# Fitting a minibinder to a rubrerythrin surface

A greasy leucine lies amid lysines and glutamates on a helical face of the target, a rubrerythrin diiron-binding domain-containing protein from Eubacteriales.

Target sequence: MSWSIVNFSGEEIIKLSLEMETSGKEFYEKALNYAEEIQLKEMLGYLALEEEKHLKEFKKLGERLTKEFEPNESYAGEYGDYLKSIVNNHVFNLNKVEDLVKGIKTDLDILRFALSFEKDSIMIFQEFENFVSSTGKEIIKELVNEEKGHIKKINALFLLI

Starting minibinder, 69 residues: QSDKEAIRIFADAMETLSDPDVSPEEKAETLAYAIKYIEEELAKGPSENFRILANAFGRFAEEVLEEQQ

Predicted starting complex, target first:
Amino acid sequence: MSWSIVNFSGEEIIKLSLEMETSGKEFYEKALNYAEEIQLKEMLGYLALEEEKHLKEFKKLGERLTKEFEPNESYAGEYGDYLKSIVNNHVFNLNKVEDLVKGIKTDLDILRFALSFEKDSIMIFQEFENFVSSTGKEIIKELVNEEKGHIKKINALFLLI
Amino acid sequence: QSDKEAIRIFADAMETLSDPDVSPEEKAETLAYAIKYIEEELAKGPSENFRILANAFGRFAEEVLEEQQ
Repeated sequence: MSWSIVNFSGEEIIKLSLEMETSGKEFYEKALNYAEEIQLKEMLGYLALEEEKHLKEFKKLGERLTKEFEPNESYAGEYGDYLKSIVNNHVFNLNKVEDLVKGIKTDLDILRFALSFEKDSIMIFQEFENFVSSTGKEIIKELVNEEKGHIKKINALFLLI
Repeated sequence: QSDKEAIRIFADAMETLSDPDVSPEEKAETLAYAIKYIEEELAKGPSENFRILANAFGRFAEEVLEEQQ
């Protein structure tokens, strides 16, 4: 099922955030069954736990966060088209996680997909950070900082494997 | 239990352990419950994935408790 963002309402932003975190958790959980290197298995386990923790945090704050994630402006036009484009091209929106996982041949495939997920997700969250309320901005900043840490972990494994 | 349930249980514990508003006593209780869960699952002949998830949780808990000293 494709992810949708039409009017950039707080409700849509929260729903999209949940969809991204859910797909990431699903990928890390399923990829664990295909990983060969113990360090990669440990990273995938940790990242699956982190994504589940993020989901729980978003679900707990869900309806209360809708107001904090309401953008200050309507985003029709070129900027809105850009935002829809990066959402549409998110690696786990373009591809079903299940299909990508079936195609895993090496640990490098796992690292490539993991890196794409973190990068695509950060790109989307950073745009949301720029136009939500100050409370919503702080929540997204913390999430983005954690996801940046994930990129560093993934890159370190690229250098070892 | 399934890998999905282990992920949920460990993620709940991680959330509590990392929350600065949760008391040290409640964090200790949370850790004790997680350890008991691990012991019970290990007794059943756990999957490789469970062991990996349990180790990831353990390293998280160790790091968080060290930072809070």

That leucine is target L49, and the binder's helices 1 and 3 both rest against it. All structures and effects on binding here come from computation, not experiment. Each step mutates the template, meaning the best design so far, and is compared with it.

## D12Q+N49F

Q: What happens when helix 1 loses an acid and helix 3 gains an aromatic ring?

A: D12Q+N49F ranks far worse. Binder D12 forms a salt bridge with target K56, which neutral glutamine only grazes. Phenylalanine keeps position 49 against target L32 but cannot make asparagine's hydrogen bond to target N33. Binder K4 also loses its bridge to target E29. These polar losses probably contribute.

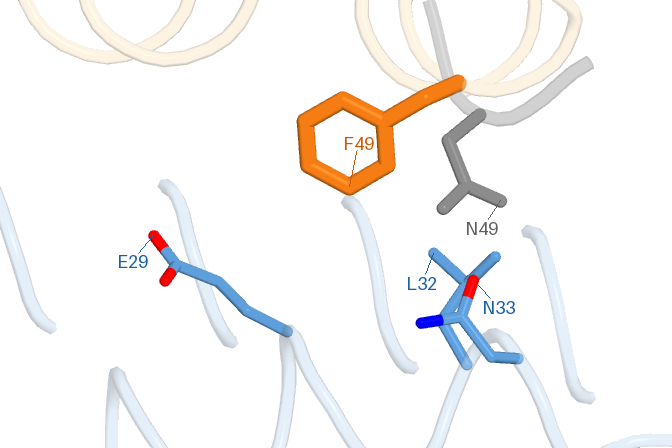
N49F beside target E29, L32 and N33, with the old side chain gray, the new one orange and target residues blue. In every panel, a dashed line is a polar contact in that particular model; the text counts only contacts that most of the models share.

## K4Y+F60W

Q: How do tyrosine early in helix 1 and tryptophan in helix 3 fare?

A: The pair is predicted to be harmful. Tyrosine trades binder K4's salt bridge with target E29 for a glancing touch, while tryptophan lies against target Y46 as phenylalanine does. The larger ring finds no new partner, and either mutation could be responsible.

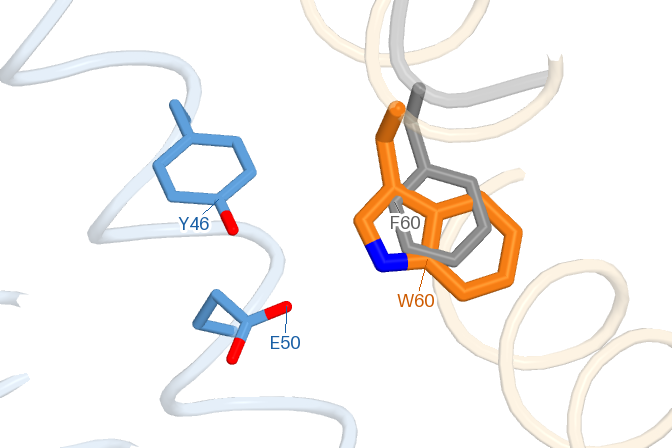
F60W with target Y46 and E50.

## I7Y+I52M

Q: What if an isoleucine in each contacting helix changes shape?

A: This step ranks much worse. In the template, binder I7 nestles among target E29, L49 and E52, and binder I52 meets target L32 and K41. The variant cannot be placed reliably, so its contacts are unknown. Tyrosine may be too bulky, though the flexible methionine could share the blame.

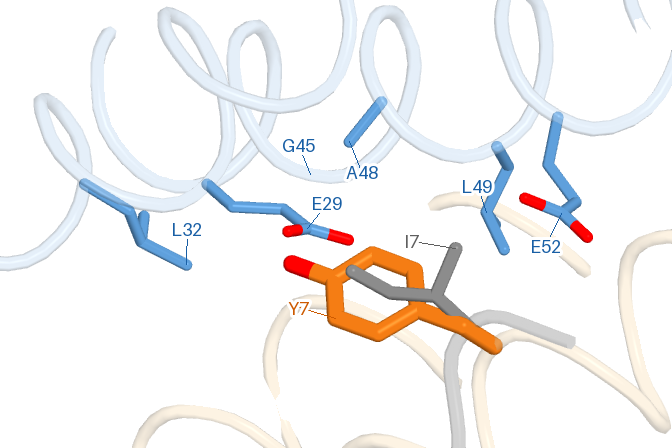
I7Y with target E29, L32, G45, A48, L49 and E52.

## E48T+N49I

Q: What comes of branched side chains at neighboring positions in helix 3?

A: They are predicted to be very harmful, and the binder's placement becomes uncertain. Threonine lacks the charge that pairs binder E48 with target K41, and isoleucine lacks the amide that links binder N49 to target N33. This edge of the site appears to favor polar partners.

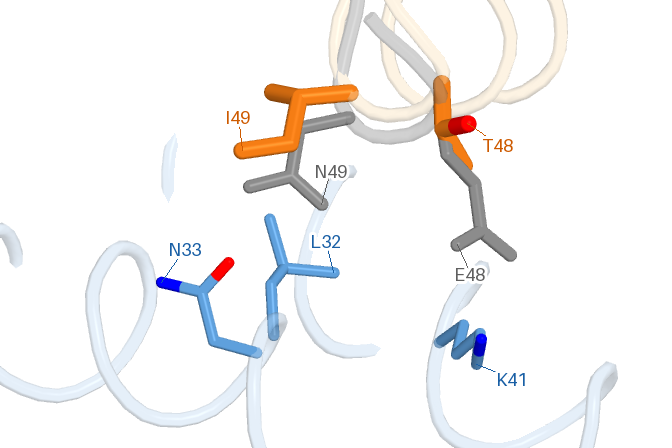
E48T+N49I near target L32, N33 and K41.

## D12N+L53Q

Q: How does the design respond to a new amide in each contacting helix?

A: It ranks far worse, with no dependable model of the complex. Asparagine removes the charge facing target K56. Glutamine puts a polar group where binder L53 covers target G45 and L49, a patch that probably offers little to replace the water an amide must shed.

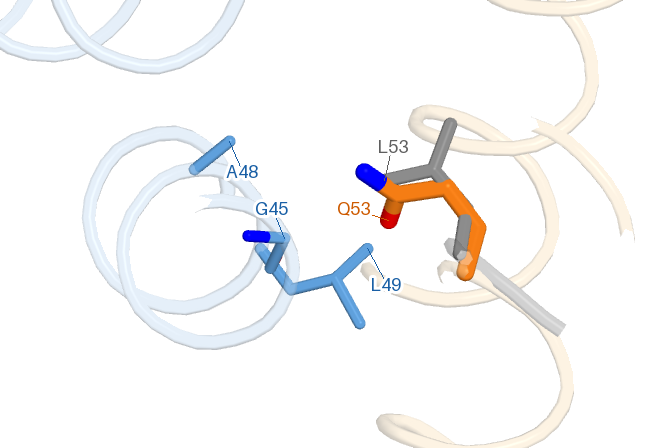
L53Q with target G45, A48 and L49.

## K4E+R8S

Q: What if two basic residues in helix 1 become glutamate and serine?

A: K4E+R8S ranks better and becomes the template. Binder R8 only brushes target E52 and K56, whereas serine hydrogen-bonds to that lysine. Binder E4 gives up the salt bridge with target E29 and sets a like charge near it. The new bond, or less positive charge beside target K56, may outweigh that cost, but the mutations are not tested separately.

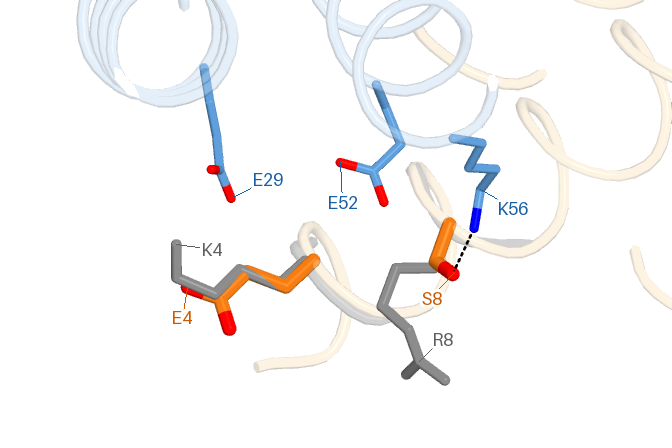
K4E+R8S with target E29, E52 and K56.

## D12E+I52D

Q: What is the effect of a longer acid in helix 1 and a new one in helix 3?

A: The combination is predicted to be harmful. Binder E12 still touches target K56 but loses the salt bridge, suggesting that reach matters as well as charge. Binder D52 stays against target L32 and K41, where a carboxylate probably suits the hydrocarbon surfaces less than isoleucine does.

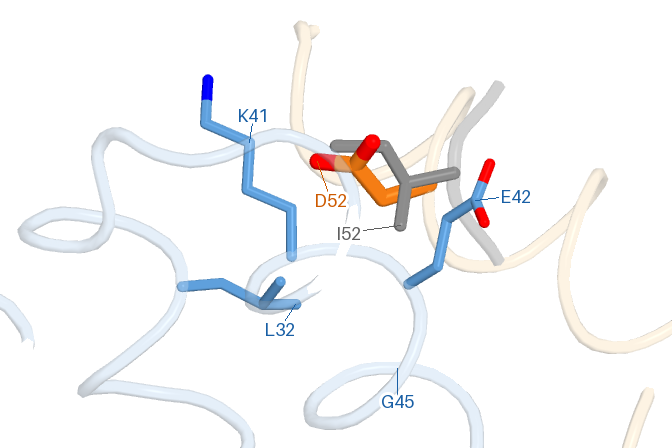
I52D beside target L32, K41, E42 and G45.

## I7H+S8R

Q: What follows when helix 1 takes a histidine and regains its arginine?

A: The variant ranks much worse and has no trustworthy pose. It gives up binder S8's hydrogen bond to target K56, along with the isoleucine that fits among target K25, E29, A48, L49 and E52. As with I7Y, a polar ring may fit poorly, although neither ring is tried alone.

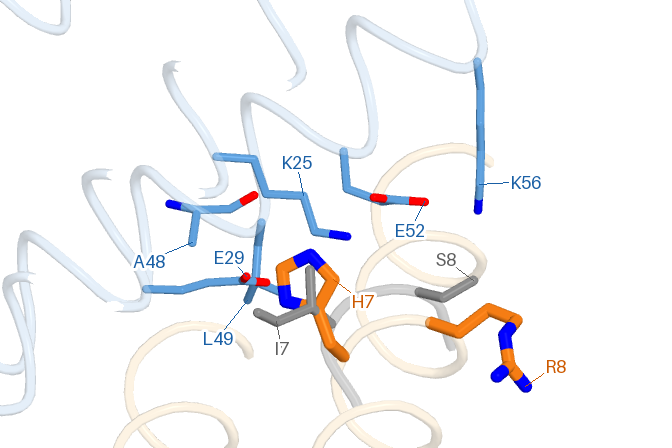
I7H+S8R with target K25, E29, A48, L49, E52 and K56.

## F10Y+F60Y

Q: What does adding a hydroxyl to phenylalanines in helices 1 and 3 do?

A: F10Y+F60Y ranks worse. Binder Y10 still meets target L49 and binder Y60 still meets target Y46, while binder I7 slips off target A48. The hydroxyls gain no hydrogen bond to the target, but the contacts do not clearly explain the decline.

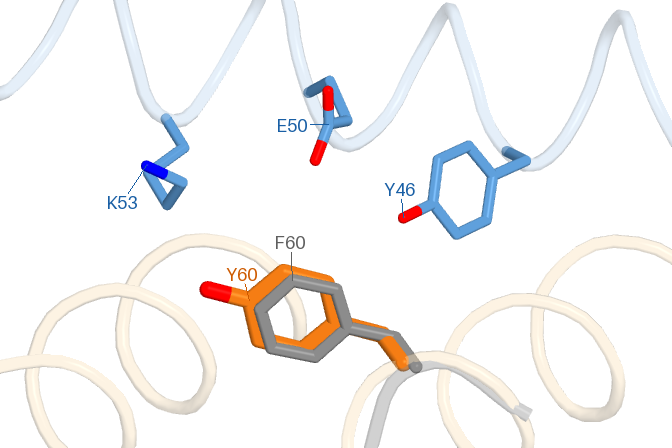
F60Y near target Y46, E50 and K53.

## L53K+F60H

Q: How do lysine and histidine compare with two hydrophobic residues in helix 3?

A: Together they are predicted to be strongly harmful. Binder K53 forms a salt bridge with target E29 but abandons leucine's packing on target G45 and L49. Histidine stays on target Y46. The new charge pair seems a poor exchange for covering the hydrophobic center.

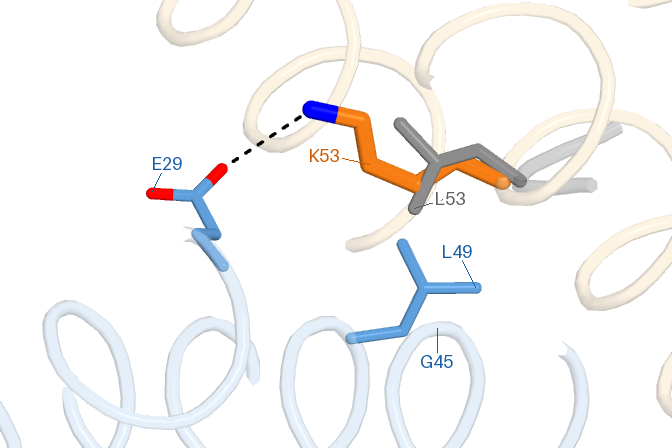
L53K with target E29, G45 and L49.

## D3R+E48V

Q: What if acids in helices 1 and 3 give way to arginine and valine?

A: The result ranks far worse. Binder D3 hardly reaches target E29, while arginine leans on it and hydrogen-bonds to its backbone. Valine, however, loses binder E48's bridge to target K41 and finds no lasting contact. Taken with E48T+N49I, this suggests that the glutamate matters.

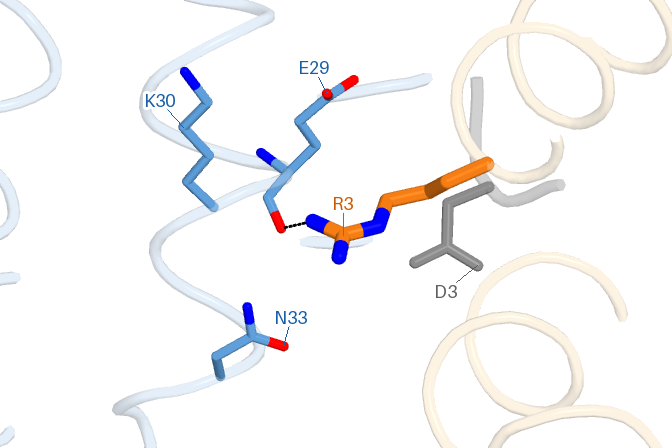
D3R beside target E29, K30 and N33.

## L53Y+N55R

Q: What happens when helix 3 takes a tyrosine and an arginine?

A: L53Y+N55R is predicted to be helpful and joins the template. Tyrosine keeps leucine's contacts with target G45 and L49 and extends to target L32, perhaps because glycine leaves room for a ring. Binder N55 has no stable target partner, but the longer, positive arginine pairs with target E42. Binder E4 also gains a bridge to target K25. Either mutation, or both, may account for the gain.

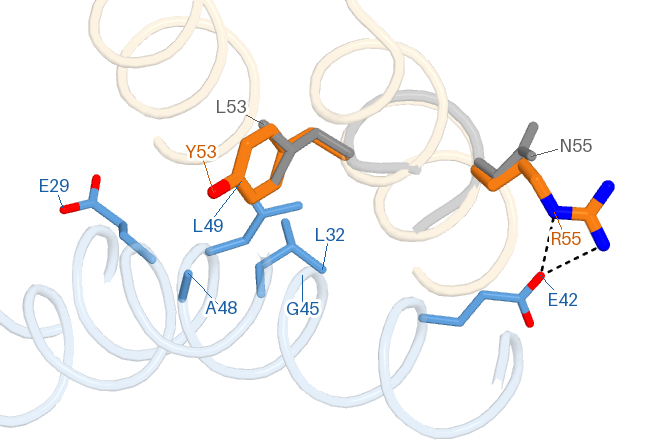
L53Y+N55R with target E29, L32, E42, G45, A48 and L49.

## E4Y+I52A

Q: How does a ring in helix 1 combine with a trimmed side chain in helix 3?

A: This pair ranks worse. Tyrosine ends binder E4's bridge to target K25 and makes no consistent contact of its own. Alanine still touches target L32 and K41, but probably fills the space less well than isoleucine.

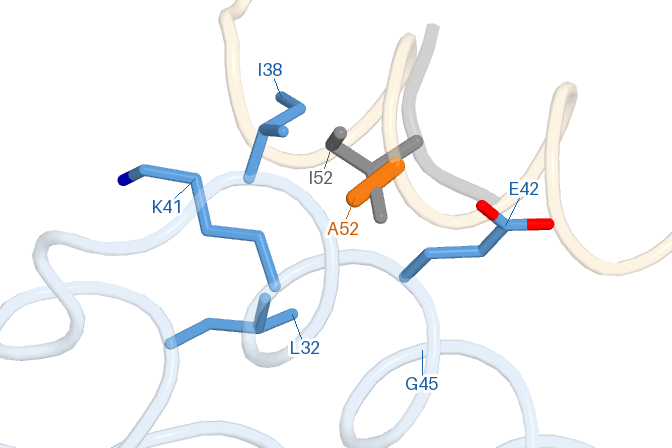
I52A with target L32, I38, K41, E42 and G45.

## S18D+F60H

Q: What do aspartate late in helix 1 and histidine in helix 3 bring?

A: They are predicted to be harmless, ranking about the same, so the template stays. Binder S18 has no regular target contact; aspartate bridges to target K53 but also approaches target E50 and E146, so attraction and repulsion may cancel. Histidine retains the contact with target Y46. Its tolerance here points toward lysine as the main problem in L53K+F60H.

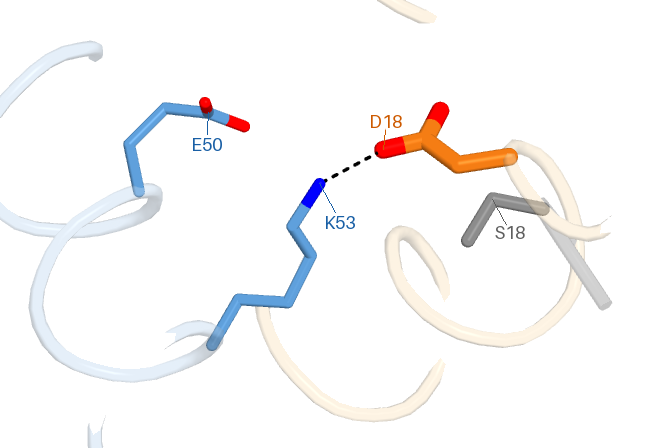
S18D near target E50 and K53.

## M14L+N49D

Q: What about swaps of similar size in helices 1 and 3?

A: M14L+N49D ranks worse. Binder M14 spans target L49, E50 and K53, whereas the shorter leucine reaches only L49. Aspartate stays on target L32 but loses the hydrogen bond to target N33, and binder E48 loses its bridge to target K41. A new bridge from binder E63 to target K153 apparently does not compensate.

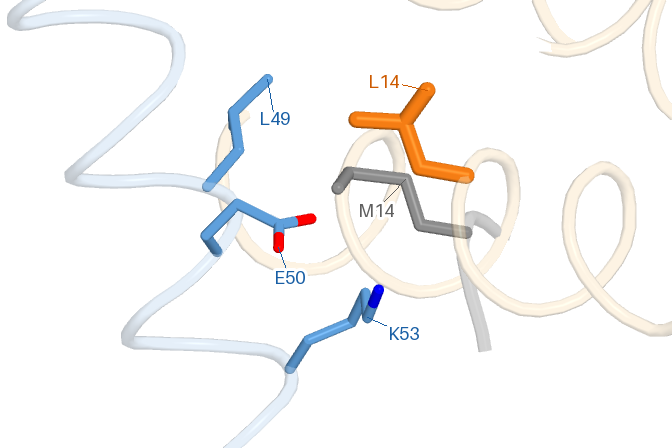
M14L with target L49, E50 and K53.

## F10E+A56V

Q: What results from glutamate in helix 1 and valine in helix 3?

A: The step is predicted to be very harmful, leaving no reliable pose. A charge replaces the binder ring that rests on target L49, and a branched side chain replaces the small alanine against target Y46. Lost hydrophobic contact and crowding are both plausible causes.

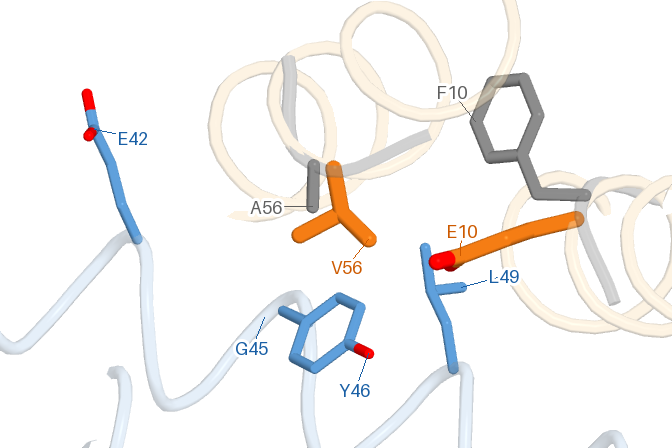
F10E+A56V laid onto the template's pose, with target E42, G45, Y46 and L49.

## K4E+R8S+L53Y+N55R

The best design overall carries these mutations. It ranks far better than the start, and its interface is predicted with confidence.

Final sequence: QSDEEAISIFADAMETLSDPDVSPEEKAETLAYAIKYIEEELAKGPSENFRIYARAFGRFAEEVLEEQQ

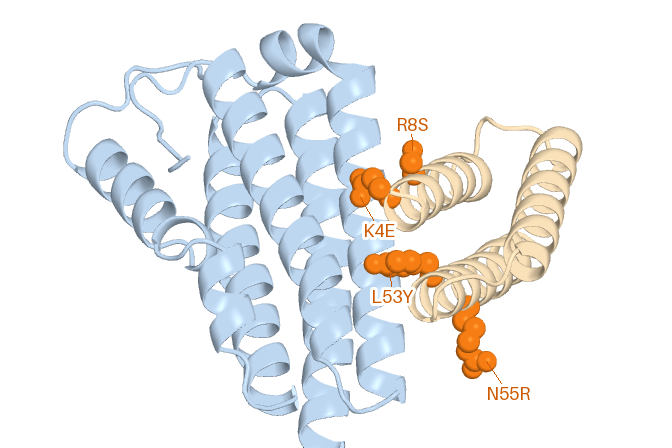
The final complex, with the target pale blue, the binder pale orange and side chains that differ from the start as orange spheres.

## What this target wants from a binder

The predictions favor a hydrophobic center, with binder I7, F10, M14 and Y53 around target L49. Binder I52 covers target L32, while a small A56 and a ring at position 60 meet target Y46.

Around that center, they favor polar partners of suitable reach. Binder S8 and D12 engage target K56, and binder N49 hydrogen-bonds to target N33. Binder E4, E15 and E48 pair with target K25, K60 and K41 respectively, and binder R55 and R59 with target E42.

Because mutations come in pairs, lessons about single positions remain inferences. Still, the predictions argue against polar rings at binder position 7, charges at 10, 52 or 53, shorter side chains at 14 or 52, and giving up the polar contacts of D12, E48 and N49. They favor new salt bridges when the central packing is kept and the existing polar links at those positions survive.